The target was the DUF4911 domain-containing protein from Capnocytophaga canimorsus.

Target sequence: MFWFRNYFEWNKMGFLIKINSFFGKNYMVSDIQTIVFQSYGFKIIKNNGNEKTFCLKHITAESKQRLFDILKSYKGITFISAE

Starting nanobody: AVQLQASGGGFVQPGGSLRLSCAASGFLSSNDVMGWFRQAPGKEREFVSAINWGSGTRYYADSVKGRFTISRDNSKNTVYLQMNSLRAEDTATYYCARLDNDGLYGLVLPSGYDVWGQGTQVTVSS

Folding the sequences together gives this model.
């Protein structure tokens, strides 16, 4: 079931994320080096150096916290915060 | 060339505080990143915190966020790491290092840093 504008689906191997876009972005956890948490969203940095920023400025604090909790549950990823 | 001198380590009880200093000799450009790494015996060096010298943007490993604060003093060419609410798992040798670009890929990798200070020991024990 797809919510209008925003969608997040996950399992132990990876996740699909769609923020304010028509197309979702799939991630395998094994491909991710670092997730950088920022004031209004987060950035994913892959092992190959590719980066993608997700803006969560209009996402409720409750939904944002749940998303971050799920992301932090993955092993093998370095989690950092930028301020 | 830049040289780095880390200092400020010591012995402290759990819940205590320490402030580490990393003094740089030589020029730091606005694109330089100054980082802190730590290494416990038998473990790999791990990223702790970093600051972009020019922009002042600060980065923290999730394990230290809210307890550690990185800062800089441009007039002294020095970076500080204020460590509060210290825990036994913070026990390590702490190293400061310089990364000569502001790309985020290399920020958490020890191999991205081209200049290293000598370590300063932090021991948190009751």

Every structure and binding outcome here was computed rather than measured.

The first variant combined Y59R in the binder's CDR2 with Y105R in CDR3. Tyr59 had rested on target Ala82, while Tyr105 lay against target Gln33, Asn47 and Gly49, hydrogen bonding to Gln33 and the Asn47 backbone. The predicted effect on binding was strongly unfavorable, and no reliable complex emerged. Flexible, charged arginines probably replaced the aromatic packing poorly, though neither substitution could be blamed alone.

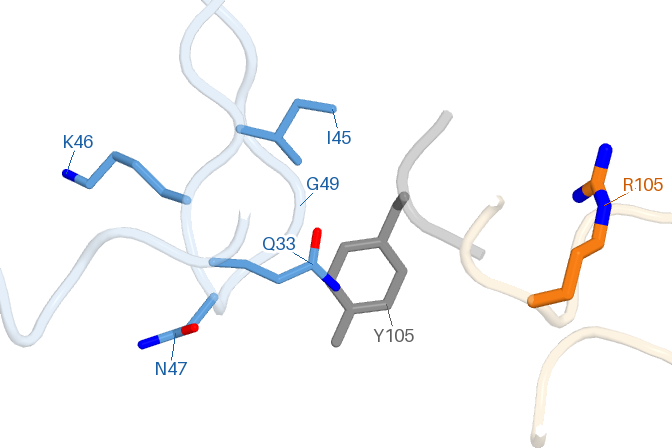
Y105R, laid onto the parent's pose near target Gln33, Asn47 and Gly49, with the old side chain gray, the new one orange and target residues blue. These views use one predicted model apiece and draw its polar contacts as dashes; the description keeps to bonds found in a majority of the models.

Next, T57R was paired with V108N. Binder Thr57 had only grazed target Glu83, whereas Val108 in CDR3 sat against target Thr78 and Ile80. On this prediction, the pair would make binding much weaker. The nanobody could not be placed with confidence. A polar amide beside Ile80 was a plausible cost, but the arginine may have contributed too.

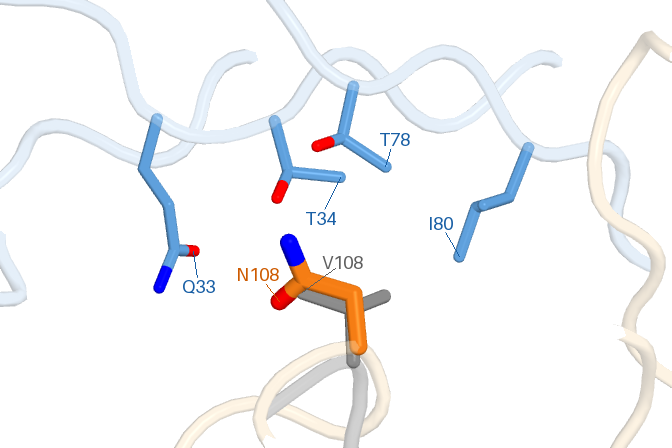
V108N, overlaid on the parent's pose beside target Thr78 and Ile80.

V108T changed only the valine that lay on target Thr78 and Ile80. Modelled engagement of the target waned sharply, leaving no dependable contacts to inspect. Threonine has nearly the shape of valine, with a hydroxyl replacing a methyl, so the result suggested that this patch needed a nonpolar partner.

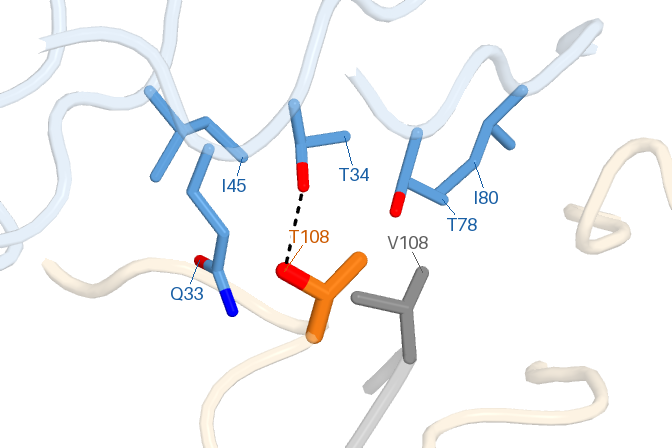
V108T with target Gln33, Thr78 and Ile80.

T57Y put an aromatic ring at the CDR2 position that brushed target Glu83. For binding, the substitution was predicted to be highly detrimental, and the complex became uncertain. So faint an original contact hardly explained the loss; perhaps the ring was too bulky for this part of the loop.

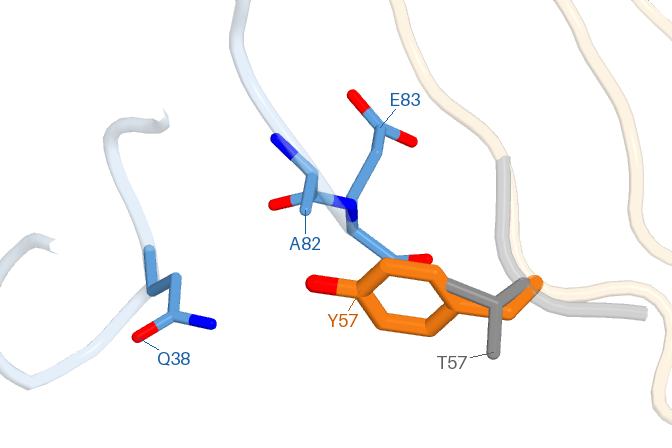
T57Y, superimposed on the parent's pose near target Gln38, Ala82 and Glu83.

L109H replaced a CDR3 leucine in glancing contact with target Gln33. The bottom line was poorer predicted binding, with no trustworthy arrangement of the two chains. The leucine may have supported its own loop in a way the more polar histidine could not.

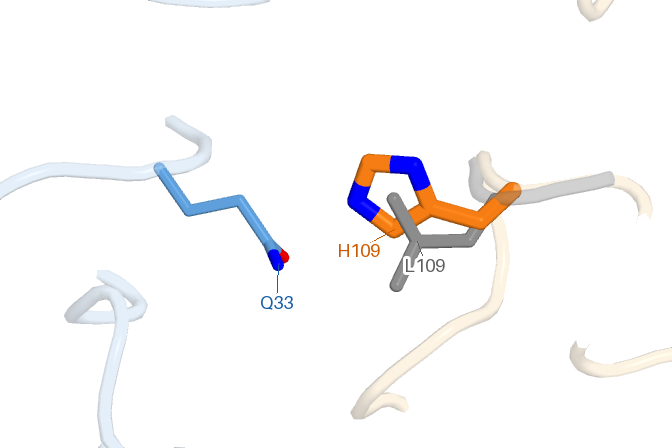
L109H next to target Gln33.

Y59V shortened the CDR2 side chain that rested on target Ala82. The computed effect was very unfavorable, and the model did not settle on a binding mode. Since valine is hydrophobic too, the reach or flat face of tyrosine seemed to matter.

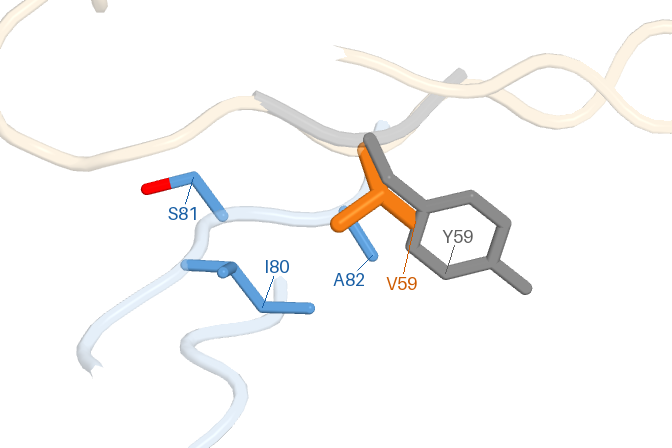
Y59V, laid onto the parent's pose alongside target Ile80, Ser81 and Ala82.

G103S added a small side chain to a CDR3 glycine that had no lasting contact with the target. By this prediction, binding would be stronger, and the variant became the parent. Ser103 made no consistent contact either. Serine allows fewer backbone conformations than glycine, so it may have steadied the loop just ahead of binder Leu104 and Tyr105.

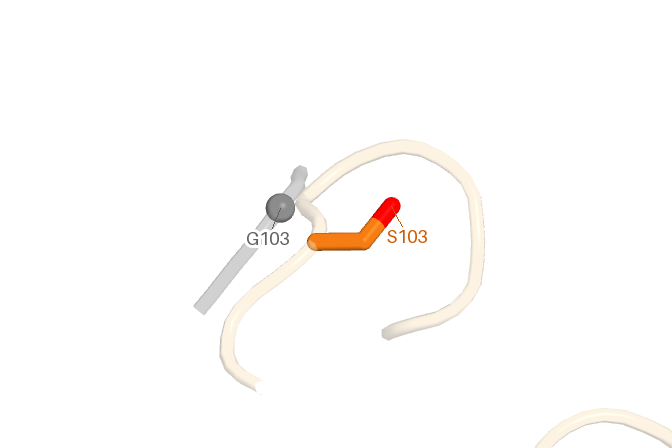
G103S, with no target residue near enough to draw.

On that new parent, V108H brought an imidazole to the site where valine met target Thr78 and Ile80. Predicted engagement fell steeply, and no convincing complex formed. Histidine is both larger and more polar than valine, and either property could have spoiled the fit.

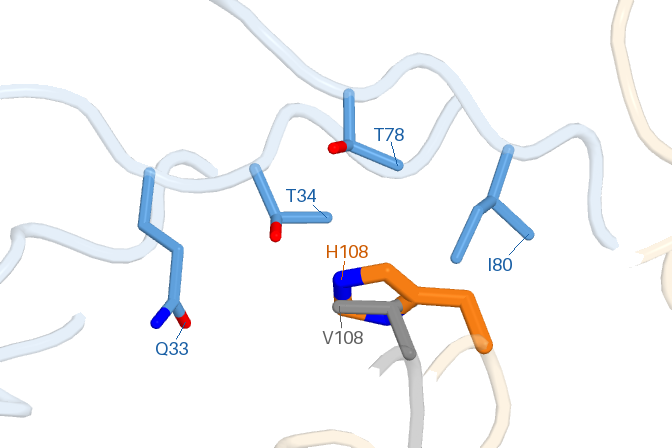
V108H facing target Thr34, Thr78 and Ile80.

Y105N removed the CDR3 ring that, in this parent, spread across target Gln33, Ile45, Asn47 and Gly49. For modelled binding, the substitution was severely detrimental. Its contacts could not be read reliably, but asparagine was presumably too short to cover that surface or to reproduce the tyrosine's hydrogen bond to the Asn47 backbone.

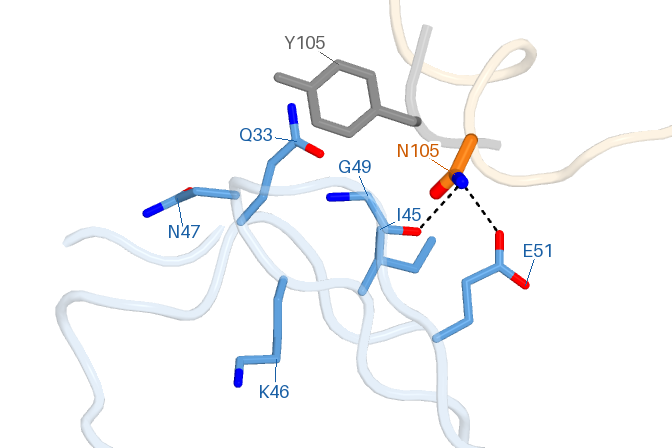
Y105N among target Gln33, Ile45, Asn47 and Gly49.

V108S placed a small hydroxyl side chain where the binder's valine touched target Thr78 and Ile80. The upshot was far poorer predicted binding, without a credible docked structure. Serine gave up nonpolar surface and added a group that is costly to bury, which fitted the threonine result.

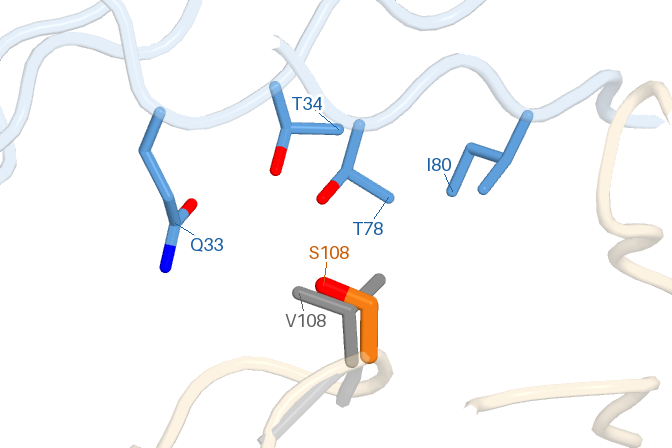
V108S, overlaid on the parent's pose by target Thr78 and Ile80.

V108P exchanged the same valine, still against target Thr78 and Ile80, for proline. There was essentially no effect on computed binding, and the parent was retained. Pro108 leaned on both of those target residues, so a compact hydrocarbon ring apparently could stand in for valine in this version of the loop.

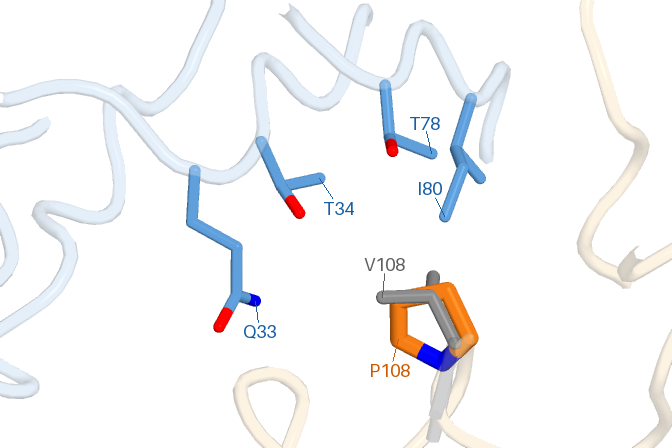
V108P with target Gln33, Thr78 and Ile80.

D100P altered an aspartate early in CDR3 that made no regular contact with the target. The prediction was for stronger binding, and the substitution joined G103S in the parent. Pro100 also stayed off the target, but binder Val108 now reached target Gln33 as well. Proline may have biased the loop toward its bound shape, although removing the negative charge could also have helped.

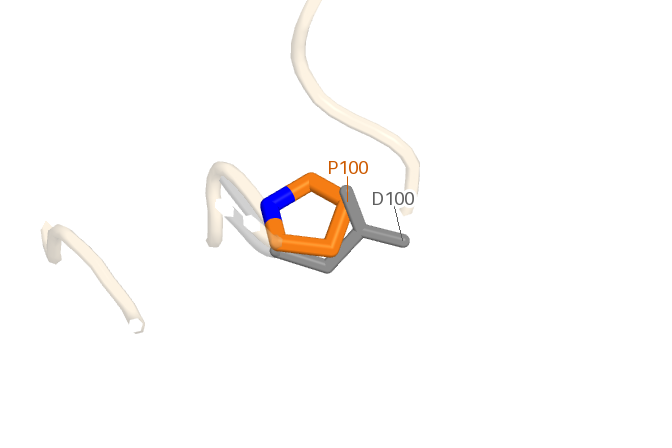
D100P, with no target residue within drawing distance.

L104F and V108I then enlarged two CDR3 side chains together. Leu104 had lain against target Lys43 and Ile45, and Val108 against target Gln33, Thr78 and Ile80. Engagement in the model dropped drastically, and the nanobody's placement became doubtful. Both replacements were hydrophobic, which pointed to size or shape as the problem, without showing at which position.

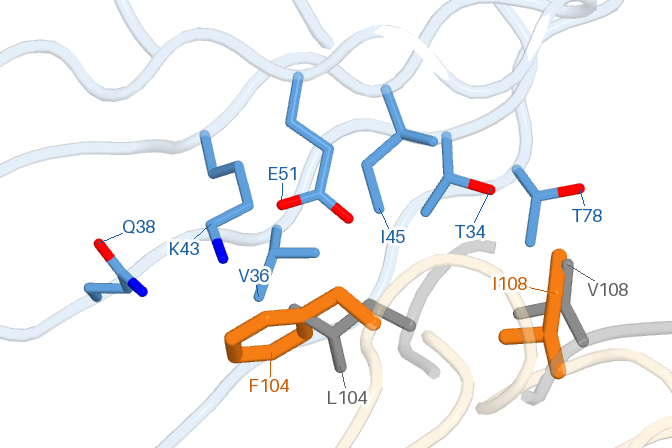
L104F and V108I near target Lys43, Ile45 and Thr78.

R58Y and Y59T changed neighbors in CDR2. Arg58 had held target Glu83 through a salt bridge and a main-chain hydrogen bond, while Tyr59 contacted target Ala82. The pair was predicted to be deeply unfavorable and gave no well-defined complex. Losing the charge, the ring at 59, or both could have been responsible.

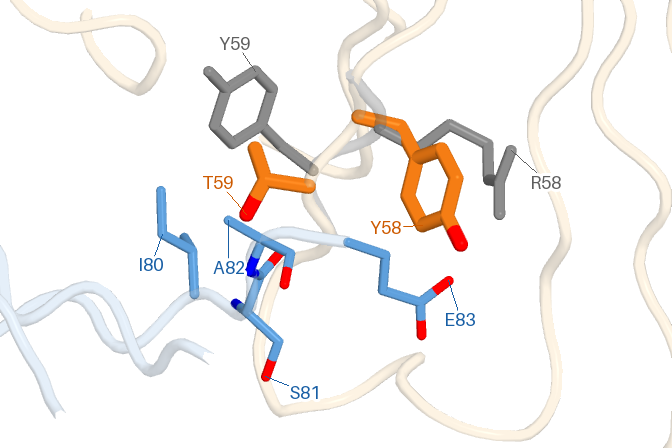
R58Y and Y59T, superimposed on the parent's pose along target Ile80 to Glu83.

R58S, on its own, trimmed the binder arginine that paired with target Glu83. On this prediction, it would make binding weaker. Ser58 kept the main-chain hydrogen bond but lost the salt bridge, and binder Val108 slipped away from target Gln33. The backbone pairing thus survived without arginine, while the long, positive side chain appeared to add something of its own.

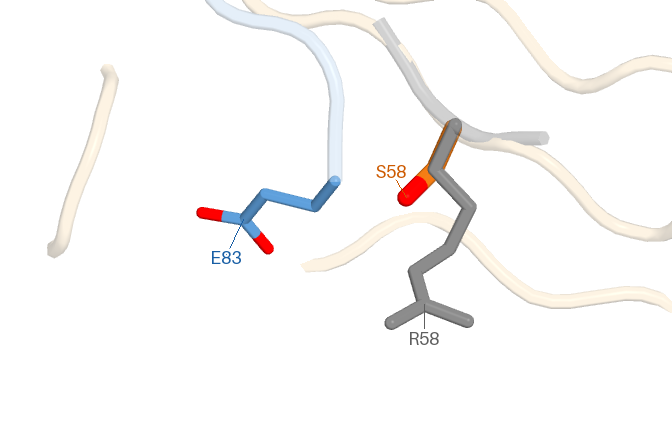
R58S opposite target Glu83.

V108P was tried again, now in the parent carrying Pro100, where the valine touched target Gln33, Thr78 and Ile80. Predicted engagement of the target waned. Pro108 retained only Ile80, and although binder Tyr59 and Leu107 also came against that isoleucine, binder Lys65 lost a salt bridge to target Glu83. A loop already constrained at position 100 may have had less freedom to accommodate another proline.

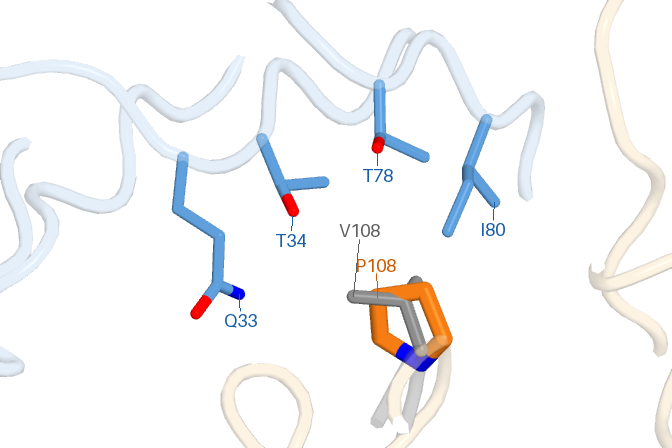
V108P beside target Gln33, Thr34, Thr78 and Ile80.

Y105M substituted a flexible thioether for the binder ring covering target Gln33, Ile45, Asn47 and Gly49. For binding, it was computed to be detrimental. Met105 kept its backbone hydrogen bond to Gln33 and still touched Ile45 and Asn47, but lost the packing on Gln33 and Gly49 and the hydrogen bond to Asn47. Binder Val108 also left Gln33. Methionine's nonpolar length probably did part of the tyrosine's job, which would explain a milder loss than with asparagine.

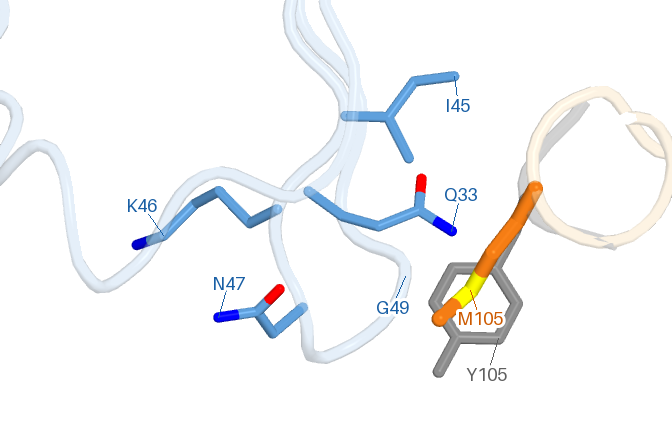
Y105M amid target Gln33, Ile45, Asn47 and Gly49.

G106Y and P110V changed two CDR3 residues, neither in sustained contact with the target. The bottom line was improved binding in the prediction, and both were kept. Tyr106 and Val110 formed no persistent target contacts, and binder Val108 lost its contact with target Gln33, so the interface did not explain the gain. A change in loop conformation was possible, but neither substitution could be credited separately.

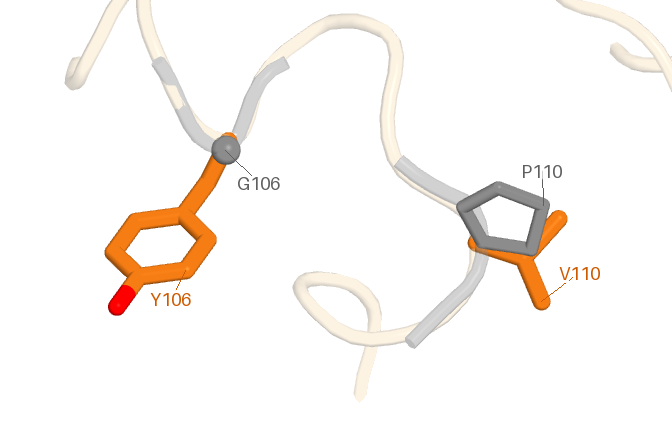
G106Y and P110V, with no target residue close enough to show.

That variant, carrying D100P, G103S, G106Y and P110V, was the best overall. It had a confidently modelled interface and was predicted to bind far better than the starting nanobody.

Final sequence: AVQLQASGGGFVQPGGSLRLSCAASGFLSSNDVMGWFRQAPGKEREFVSAINWGSGTRYYADSVKGRFTISRDNSKNTVYLQMNSLRAEDTATYYCARLPNDSLYYLVLVSGYDVWGQGTQVTVSS

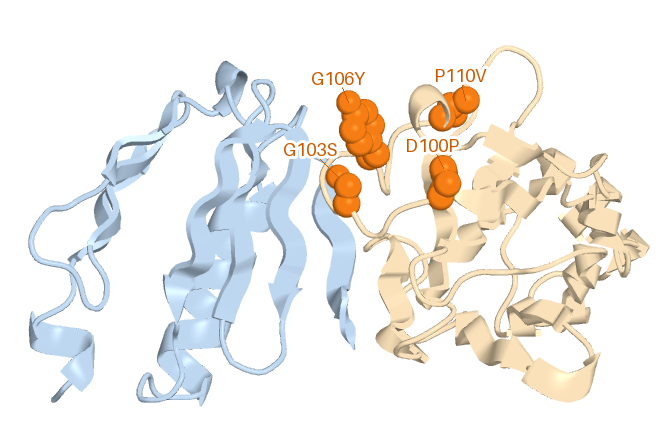
The whole final complex, with the target pale blue, the binder pale orange and the side chains that differ from the start as orange spheres.

Taken together, the predictions favored a binder that paired its backbone with the target's C-terminal strand: binder Arg58 with target Glu83, Tyr60 with Ser81, and Asp62 with Phe79. Framework side chains surrounded that pairing, with Phe47 on target Ile80 and salt bridges from Asp62 to target Lys72 and from Lys65 to target Glu83, although none of these was varied. In CDR2, the models preferred tyrosine at 59 over target Ala82, the small threonine at 57, and arginine at 58, even though its salt bridge was not evident in the final complex.

From CDR3, the predictions favored tyrosine at 105, able both to cover the surface around target Ile45 and Asn47 and to hydrogen bond there, and a compact nonpolar residue at 108, most dependably valine, on target Thr78 and Ile80. Leucine at 104 lay on target Lys43 and Ile45, but was never tested alone. The changes to avoid were polar residues at 108, histidine at 109, loss of either ring at 59 or 105, bulk at 57, and enlarging 104 and 108 together. Every predicted gain came from leaving the contact residues in place and changing the CDR3 positions around them, plausibly by shaping the loop that presented them to the target.